Researcher: The target is a beta-lactamase from Campylobacteraceae.

Target sequence: MKKITKILVFSIPIFFLGCTAQNQGVKPSATTQSGKQDSQIVQKATTNLAQICDGLSIADCAYKGDKFYNQGDFRSAIYAYDTNCARQDVNSCLKMAKMFEKGEGVSVSKAAALDIYERACYSGNTPSCKDMQRLQK

Starting minibinder: MSKRERRRELLWALREYIMRALARKPGEGPISQELGLDFWFEVMANPEEVPPLPPELAQYFTPEERARIEEILRELRELQ

Backbone model:
Amino acid sequence: MKKITKILVFSIPIFFLGCTAQNQGVKPSATTQSGKQDSQIVQKATTNLAQICDGLSIADCAYKGDKFYNQGDFRSAIYAYDTNCARQDVNSCLKMAKMFEKGEGVSVSKAAALDIYERACYSGNTPSCKDMQRLQK
Amino acid sequence: MSKRERRRELLWALREYIMRALARKPGEGPISQELGLDFWFEVMANPEEVPPLPPELAQYFTPEERARIEEILRELRELQ
């Protein structure tokens, strides 16, 4: 068993997150002004892409990633997919791998894509095994 | 263990180590985390020439953390 830095689990004590437990009640309503969000998006030069999905569910992060991808914003898309992939959302892992195959937001690399597909396949995701086999030909 | 399997293991260990180390550094988080992921993407994309740890990213790590990262990068280079 390879235990590589699951230290975040070690620091899960809810009391640490409890110091910031207000995160759960932060957005009680959907009264967020869409116009203000558009203005913040225009100023995204100050936004850290590594935090692109902070506070978002896996589903909301995937939607955001798909939206960026369909708009051609591959940098934002791959950060969203990577964030979800690290949270064990296998579909986002597969999307990130396909972006490596095509060089979208990252340098093209079949080797990188294969590594992602293999990891997902050996973890039990059957669809990724098909992509692994395709790249091994 | 095959070279491919070892490479995959080292790549994901590298990501986990870098991002965990940067998460423990309040006040430096947003910019450093983006630099960390960008670096990891470049390592992922360049199997035949593992890039060096950029100085602008390296500054966020303690000497111990830097040593561990450099060890992983060296092992990745030995697999080429």

Modeller: Every structure and every effect on binding here is computed, judged from a predicted interface rather than measured.

Researcher: The first trial is p.Arg15Gln/p.Arg20Ala/p.Glu42Ser. In the binder, Arg15 forms a salt bridge with target Asp82, Arg20 has no stable contact, and Glu42 grazes target Ser107. Is it true that this leaves binding unaffected?

Modeller: No, predicted binding drops sharply, with no reliable placement for the binder. Losing the charge pair with Asp82 is a plausible cause, though the replacements cannot be separated. The start remains the parent sequence, the best design so far, on which each trial builds.

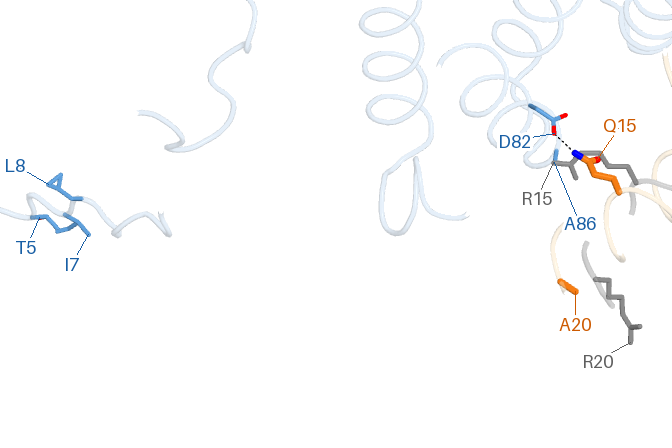
The p.Arg15Gln and p.Arg20Ala sites with target residues including Asp82 and Ala86, showing old side chains in gray, new ones in orange and the target's in blue. These views use one predicted model apiece and draw its polar contacts as dashes; only those that persist from model to model count as bonds in the text.

Researcher: Is binding lost with p.Ala13Leu/p.Arg20Lys/p.Pro47Arg? Of these, only loop residue Pro47 touches the target, at Ala111.

Modeller: No, it is predicted to be preserved, so the parent sequence stands. The binder shifts, and Arg47 keeps the contact, hydrogen bonds to the Ala111 backbone and pairs with target Asp115. Leu13 and Lys20 make no contact. An added salt bridge need not bring a net gain.

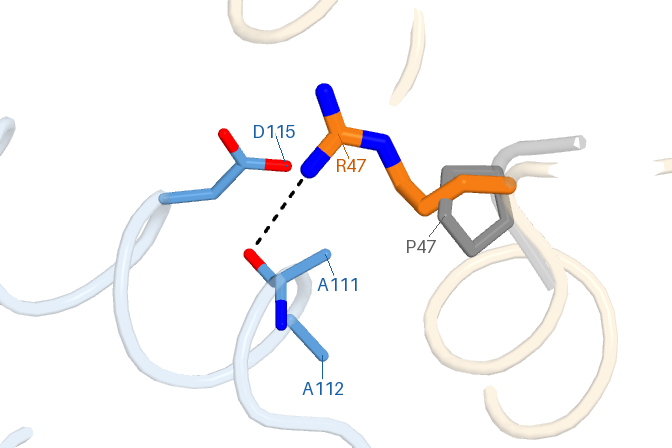
The p.Pro47Arg site beside target Ala111, Ala112 and Asp115, with the old binder overlaid on the new pose.

Researcher: Take p.Arg4Lys/p.Ala13Val/p.Pro47Val. Arg4, in the binder's first helix, lies against target Leu114 and pairs with Asp115 and Glu118; Ala13 is free, and Pro47 meets target Ala111. What is your verdict?

Modeller: Neutral; predicted binding is flat, and nothing carries forward. Lys4 keeps only Glu118, Val13 stays free, and Val47 still meets Ala111. As the binder resettles, its Arg8 picks up Asp115, which may compensate.

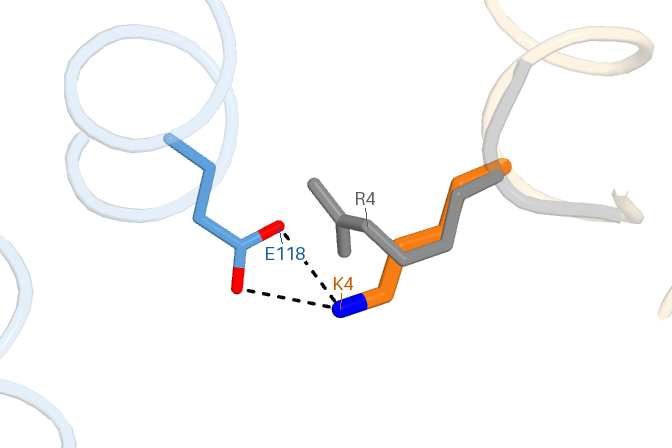
The p.Arg4Lys site with target Glu118, the old binder overlaid on the new pose.

Researcher: Binder loop residue Asn46 has no lasting target contact. Would p.Asn46His leave binding unaffected?

Modeller: No, binding is predicted to rise, and His46 enters the parent sequence. It only brushes target Ser107, while the binder moves and its Arg4 loses target Asp115. Those contacts do not explain the gain.

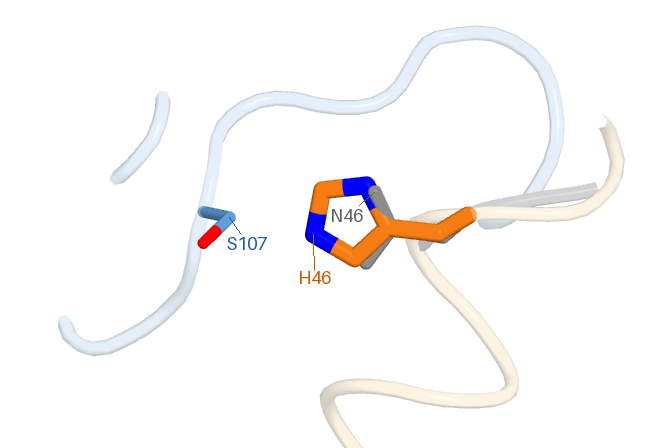
The p.Asn46His site near target Ser107, with the old binder overlaid on the new pose.

Researcher: Phe41, in the binder's second helix, nestles among target Ile78, Tyr79, Asp82, Phe100 and Val106. Is binding lost with p.Phe41Trp?

Modeller: No, it holds in the prediction, and the parent sequence keeps Phe41. Tryptophan reaches the same neighbours and adds a hydrogen bond to Asp82, as its ring NH allows. Binder Arg4 regains target Asp115, but binder Glu34 and Met44 lose target Arg75 and Phe100 respectively, so the changes may cancel.

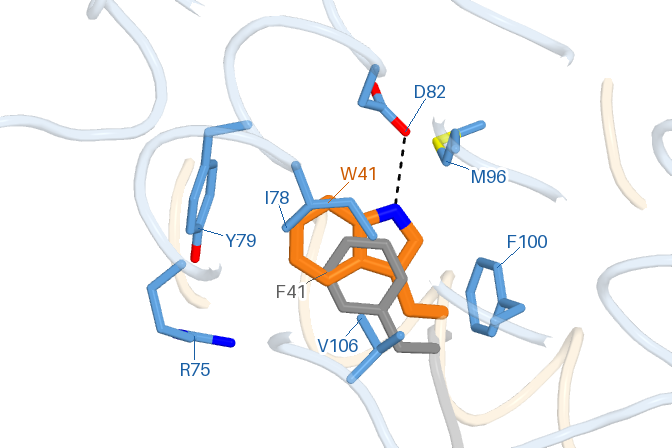
The p.Phe41Trp site among target Ile78, Tyr79, Asp82, Phe100 and Val106.

Researcher: What verdict would you give p.Phe41Leu/p.Glu42Gln/p.Ala45Leu? Phe41 fills that pocket, Glu42 hydrogen bonds to target Ser107, and Ala45 makes a backbone hydrogen bond with target Ser109.

Modeller: Very unfavourable; predicted binding falls steeply, no trustworthy complex emerges, and the variant is dropped. Leucine may underfill the pocket at 41 or crowd the close approach at 45, but neither effect is isolated.

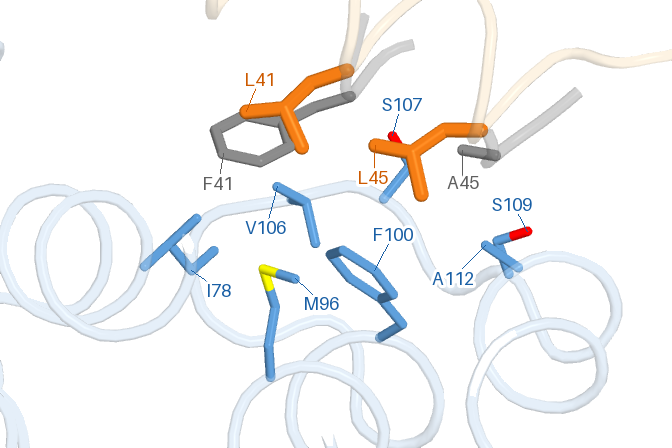
The p.Phe41Leu and p.Ala45Leu sites with target Ile78, Phe100, Val106 and Ser109.

Researcher: Trp12, in the binder's first helix, rests against target Cys85 and Arg119. Is it true that p.Trp12Arg makes no difference?

Modeller: No, predicted binding drops, so Trp12 stays. Arg12 loses that packing and puts its positive charge near Arg119. Binder Arg8 also ends up near Arg119 and loses its packing against target Glu118 and Tyr122. Repulsion and the missing aromatic surface probably both count.

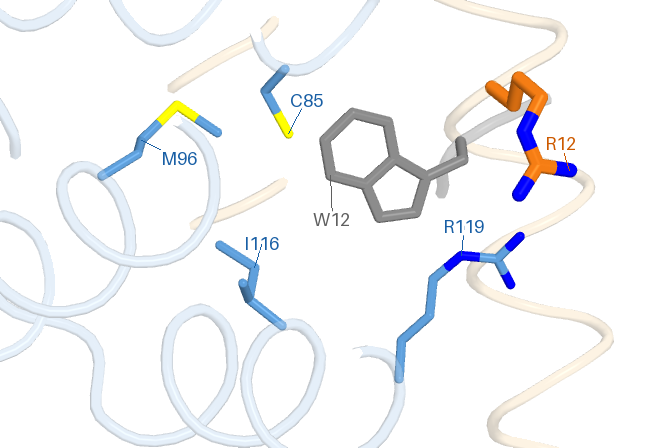
The p.Trp12Arg site with target Cys85, Met96, Ile116 and Arg119.

Researcher: Glu34, in the binder's second helix, touches target Asn48, Leu49 and Tyr79, pairs with Arg75, and has a backbone hydrogen bond with Tyr79. Does p.Glu34Asp cost any binding?

Modeller: No, modelled binding is preserved, and the parent sequence is unchanged. In a shifted pose, the shorter Asp34 gives up Arg75 but hydrogen bonds to the backbone of target Leu49 and Ala50, apparently an even trade.

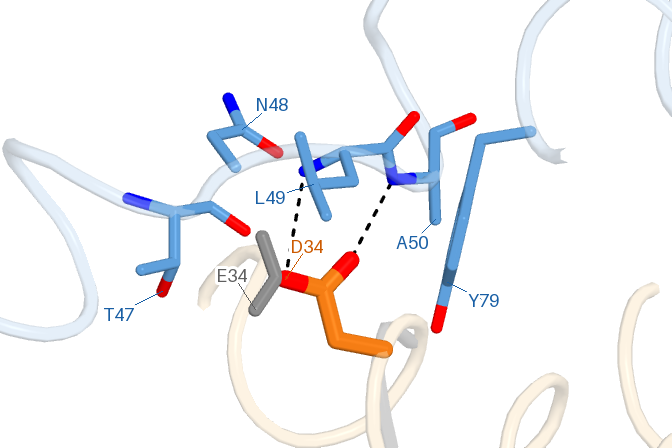
The p.Glu34Asp site with target Asn48, Leu49, Ala50 and Tyr79, the old binder overlaid on the new pose.

Researcher: How do you judge p.Arg4Asn/p.Arg7Lys/p.Arg15Asn? These arginines pair with target Glu118, Asp115 and Asp82 respectively, and Arg4 also touches target Leu114.

Modeller: Strongly unfavourable; predicted binding goes far down, with no dependable pose, and the arginines stay. The asparagines remove positive charge facing the target's acidic side chains, a likely cause, though no single replacement can be blamed.

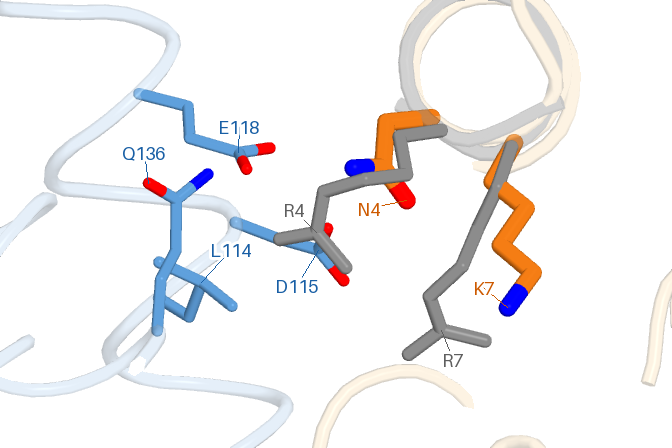
The p.Arg4Asn and p.Arg7Lys sites near target Leu114, Asp115 and Glu118, with the variant overlaid on the earlier pose.

Researcher: Would p.Arg4Met/p.Arg15Phe/p.Pro47Gln leave binding as it is? Arg4 meets target Leu114 and Glu118, Arg15 pairs with target Asp82, and Pro47 touches target Ala111.

Modeller: No, predicted binding collapses, and the binder's position is uncertain. The parent sequence stands. Hydrophobic side chains cannot replace the salt bridges. Each variant lacking Arg15 has fared this way, which suggests it matters, although it never changes alone.

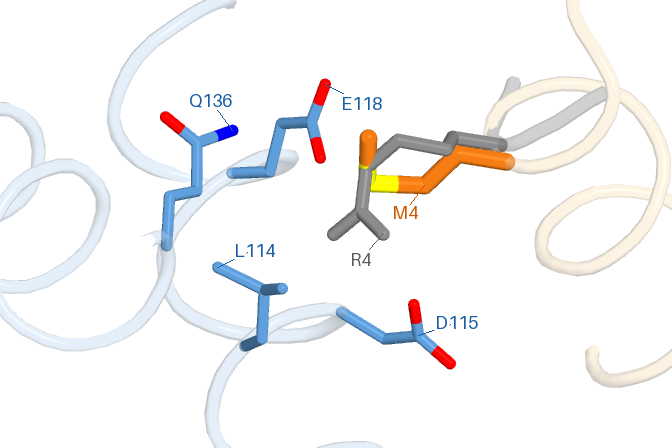
The p.Arg4Met site with target Leu114, Asp115 and Glu118.

Researcher: Is binding lost with p.Gly27Pro/p.Glu34Asp/p.Phe41Leu? Gly27 is in a binder loop with no target contact, Glu34 meets target Asn48, Leu49, Arg75 and Tyr79, and Phe41 occupies the pocket.

Modeller: Yes, predicted binding declines, and none is kept. Leu41 retains target Phe100 and Val106 but loses Ile78, Tyr79 and Asp82. Asp34 again bonds to the target backbone, and Pro27 touches nothing. Since Asp34 alone is neutral, an underfilled pocket is the likelier cause, though proline could strain the loop.

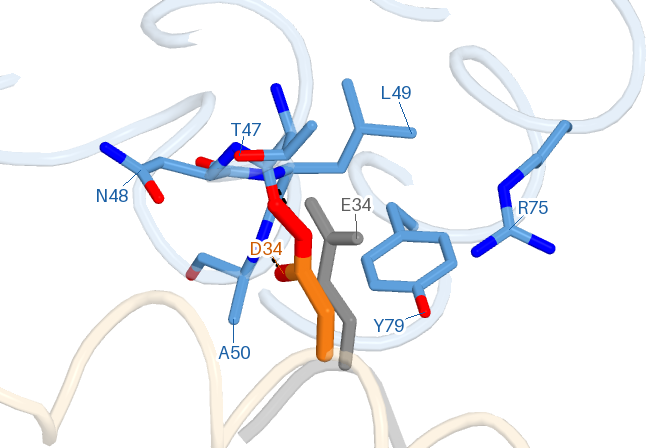
The p.Glu34Asp site with target Asn48, Leu49, Ala50, Arg75 and Tyr79.

Researcher: What is your verdict on p.Trp12Phe/p.Glu16Asp/p.Phe41Trp? Trp12 lies against target Cys85 and Arg119, Glu16 has no stable partner, and Phe41 sits in the pocket.

Modeller: Favourable; predicted binding goes up, and all three join the parent sequence. Phe12 keeps only Arg119, Asp16 is free, and Trp41 again hydrogen bonds to target Asp82. Binder Arg4 and Arg8 both gain contact with target Asp115. Trp41 alone is neutral, so the gain presumably involves the other replacements or the combination.

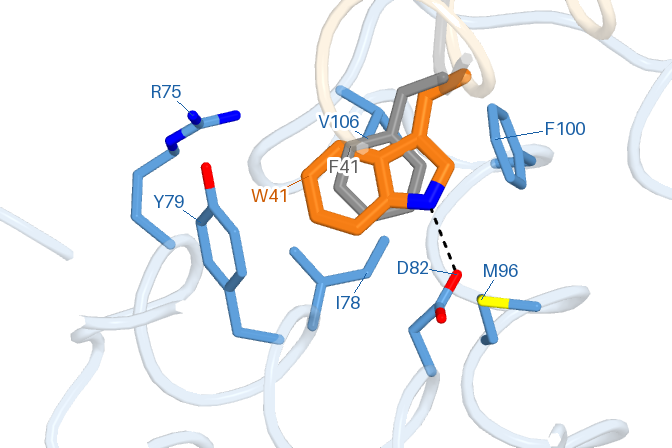
The p.Phe41Trp site with target Ile78, Tyr79, Asp82, Phe100 and Val106.

Researcher: Leu35, in the binder's second helix, makes no regular target contact. Is it true that p.Leu35Ile leaves binding unaffected?

Modeller: Yes, essentially unaffected in the prediction, so Leu35 stays. Ile35 makes no contact either, as might be expected of a conservative swap outside the interface.

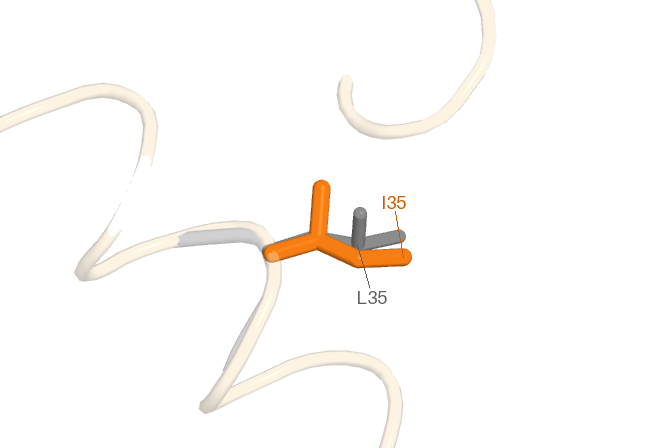
The p.Leu35Ile site, with the old binder overlaid on the new pose and no target residue close enough to draw.

Researcher: Is binding lost with p.Ala13Gly/p.Arg24Glu/p.Pro30Ala? Ala13 and Arg24 have no target partners, while Pro30, in the second helix, touches target Asn48 and Gln51.

Modeller: No, predicted binding is gained, and this becomes the parent sequence. Gly13 and Glu24 remain free, and Ala30 keeps only Asn48. Binder Phe12 now reaches target Ile116, while binder Arg4 and Arg8 lose some packing. The contacts offer no clear explanation, and the credit cannot be divided.

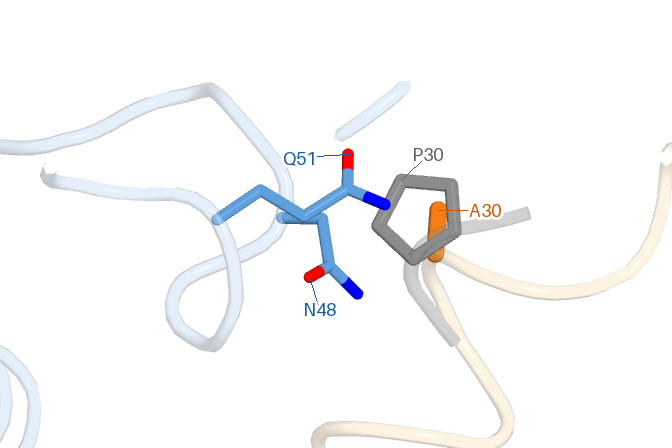
The p.Pro30Ala site beside target Asn48 and Gln51.

Researcher: What verdict does p.Phe12Trp/p.Glu24Ser/p.His46Asn get? Phe12 contacts target Ile116 and Arg119, Glu24 is free, and His46 skims target Ser107.

Modeller: Unfavourable; predicted binding goes down, and the variant is set aside. Trp12 trades Ile116 for target Cys85 and a hydrogen bond to Asp115, while Ser24 and Asn46 touch nothing. Binder Arg4 loses Asp115, and binder Glu42 loses Ser107. Undoing His46, which helped on its own, may contribute, so tryptophan need not be responsible.

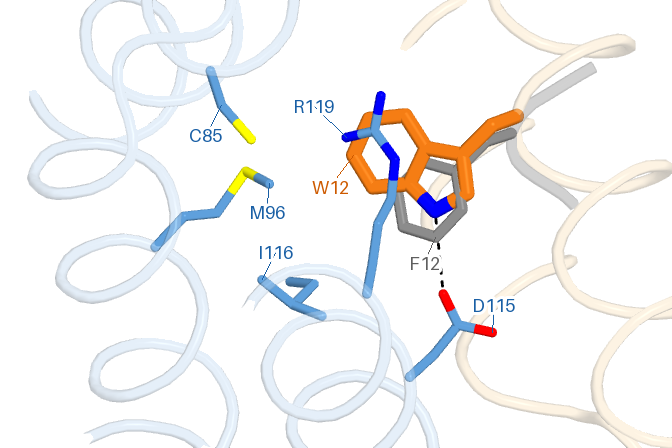
The p.Phe12Trp site with target Cys85, Asp115, Ile116 and Arg119.

Researcher: Would binding be unaffected by p.Phe12Glu/p.Asp38Ala/p.Glu56His? Phe12 leans on target Ile116 and Arg119. Asp38, in the second helix, pairs with target Arg75 and hydrogen bonds to Tyr79. Glu56, in the third, has no target contact.

Modeller: No, predicted binding drops a long way, so nothing is adopted. Glu12 forms a salt bridge with Arg119 but loses the ring's packing, Ala38 hardly reaches its former partners, and His56 is free. Binder Arg8 also loses packing against target Glu118 and Tyr122. The new charge pair seemingly cannot offset these losses.

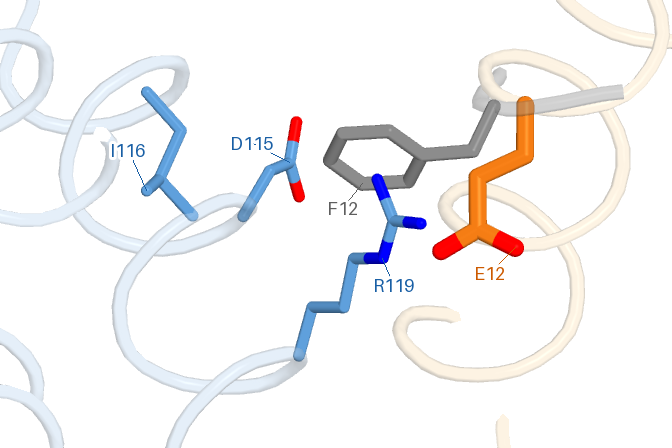
The p.Phe12Glu site with target Asp115, Ile116 and Arg119.

Researcher: Is binding lost with p.Arg7Leu/p.Phe12Ile/p.Glu34Gln? Arg7 pairs with target Asp115, Phe12 meets target Ile116 and Arg119, and Glu34 touches target Leu49, Ala50 and Tyr79, with hydrogen bonds involving backbone atoms.

Modeller: Yes, predicted binding declines severely, leaving no credible arrangement, and the parent sequence holds. Removing both a salt bridge and an aromatic ring from the first helix could explain it, though Gln34 cannot be cleared.

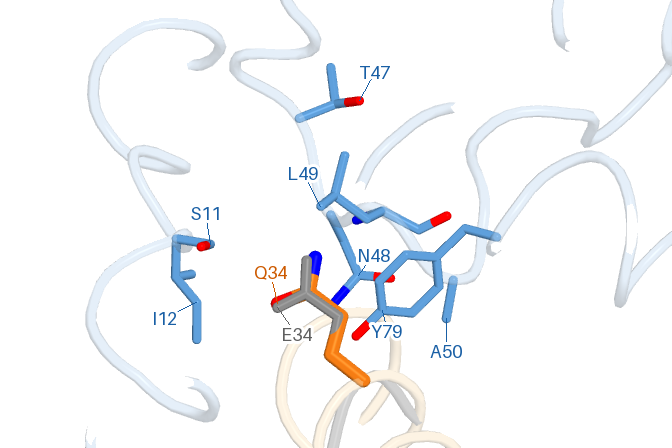
The p.Glu34Gln site near target Leu49, Ala50 and Tyr79, with the variant overlaid on the earlier pose.

Researcher: And your verdict on p.Glu34Asn alone, starting from those same contacts with target Leu49, Ala50 and Tyr79?

Modeller: Neutral; computed binding is flat, and Glu34 stays. The binder shifts, and Asn34 hydrogen bonds to the Leu49 and Ala50 backbone while keeping its Tyr79 contacts. The negative charge appears dispensable.

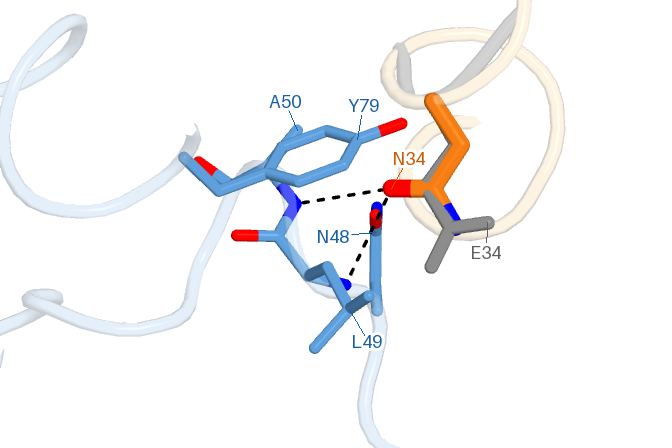
The p.Glu34Asn site with target Asn48, Leu49, Ala50 and Tyr79, the old binder overlaid on the new pose.

Researcher: Is it true that p.Glu34Val leaves binding unaffected, given Glu34's packing and hydrogen bonds around target Leu49 and Tyr79?

Modeller: Yes, predicted binding is essentially unchanged, and the parent sequence is retained. Val34 loses the hydrogen bonds but still lies against target Leu49, Ala50 and Tyr79, suggesting that packing suffices here.

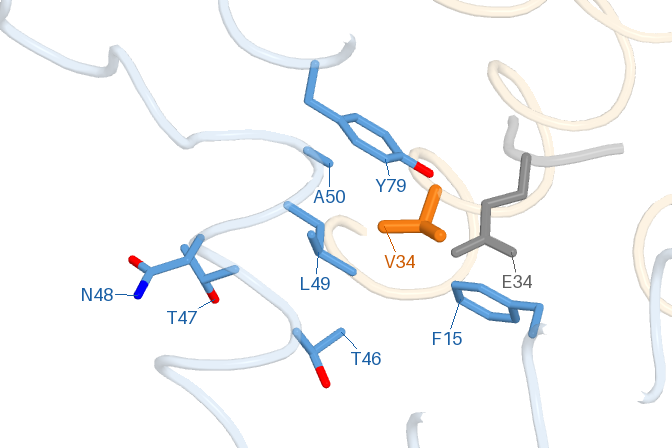
The p.Glu34Val site with target Leu49, Ala50 and Tyr79.

Researcher: Which design is best overall?

Modeller: The one carrying p.Trp12Phe/p.Ala13Gly/p.Glu16Asp/p.Arg24Glu/p.Pro30Ala/p.Phe41Trp/p.Asn46His. It is predicted to bind far better than the start, with a confidently modelled interface.

Final sequence: MSKRERRRELLFGLRDYIMRALAEKPGEGAISQELGLDFWWEVMAHPEEVPPLPPELAQYFTPEERARIEEILRELRELQ

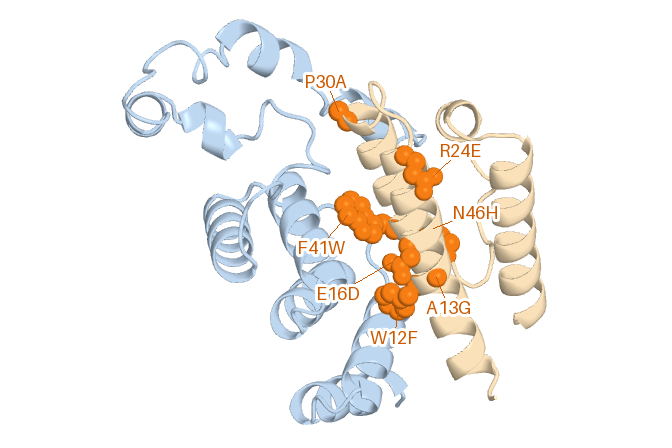
The whole final complex, with the target in pale blue, the binder in pale orange and side chains that differ from the start as orange spheres.

Researcher: What does this target want from a binder?

Modeller: The predictions favour a first helix presenting positive charge: binder Arg4, Arg7 and Arg8 toward target Asp115 and Glu118, and Arg15 toward target Asp82. Between them, position 12 does best with an aromatic ring against target Arg119.

On the second helix, they favour a large aromatic at 41, either phenylalanine or tryptophan, in the pocket of target Ile78, Tyr79, Asp82, Phe100 and Val106. Binder Asp38 supplies an acid for target Arg75 and Tyr79, while binder Leu37 and Met44 add hydrophobic contact, though those two are untested. Histidine is favoured at 46 for unclear reasons, and positions 34 and 47 accept several kinds of side chain.

The predictions disfavour arginine at 12. With less certainty, because the replacements come in groups, they also disfavour other non-aromatic residues there, leucine at 41, stripping the first helix's arginines, and losing Asp38.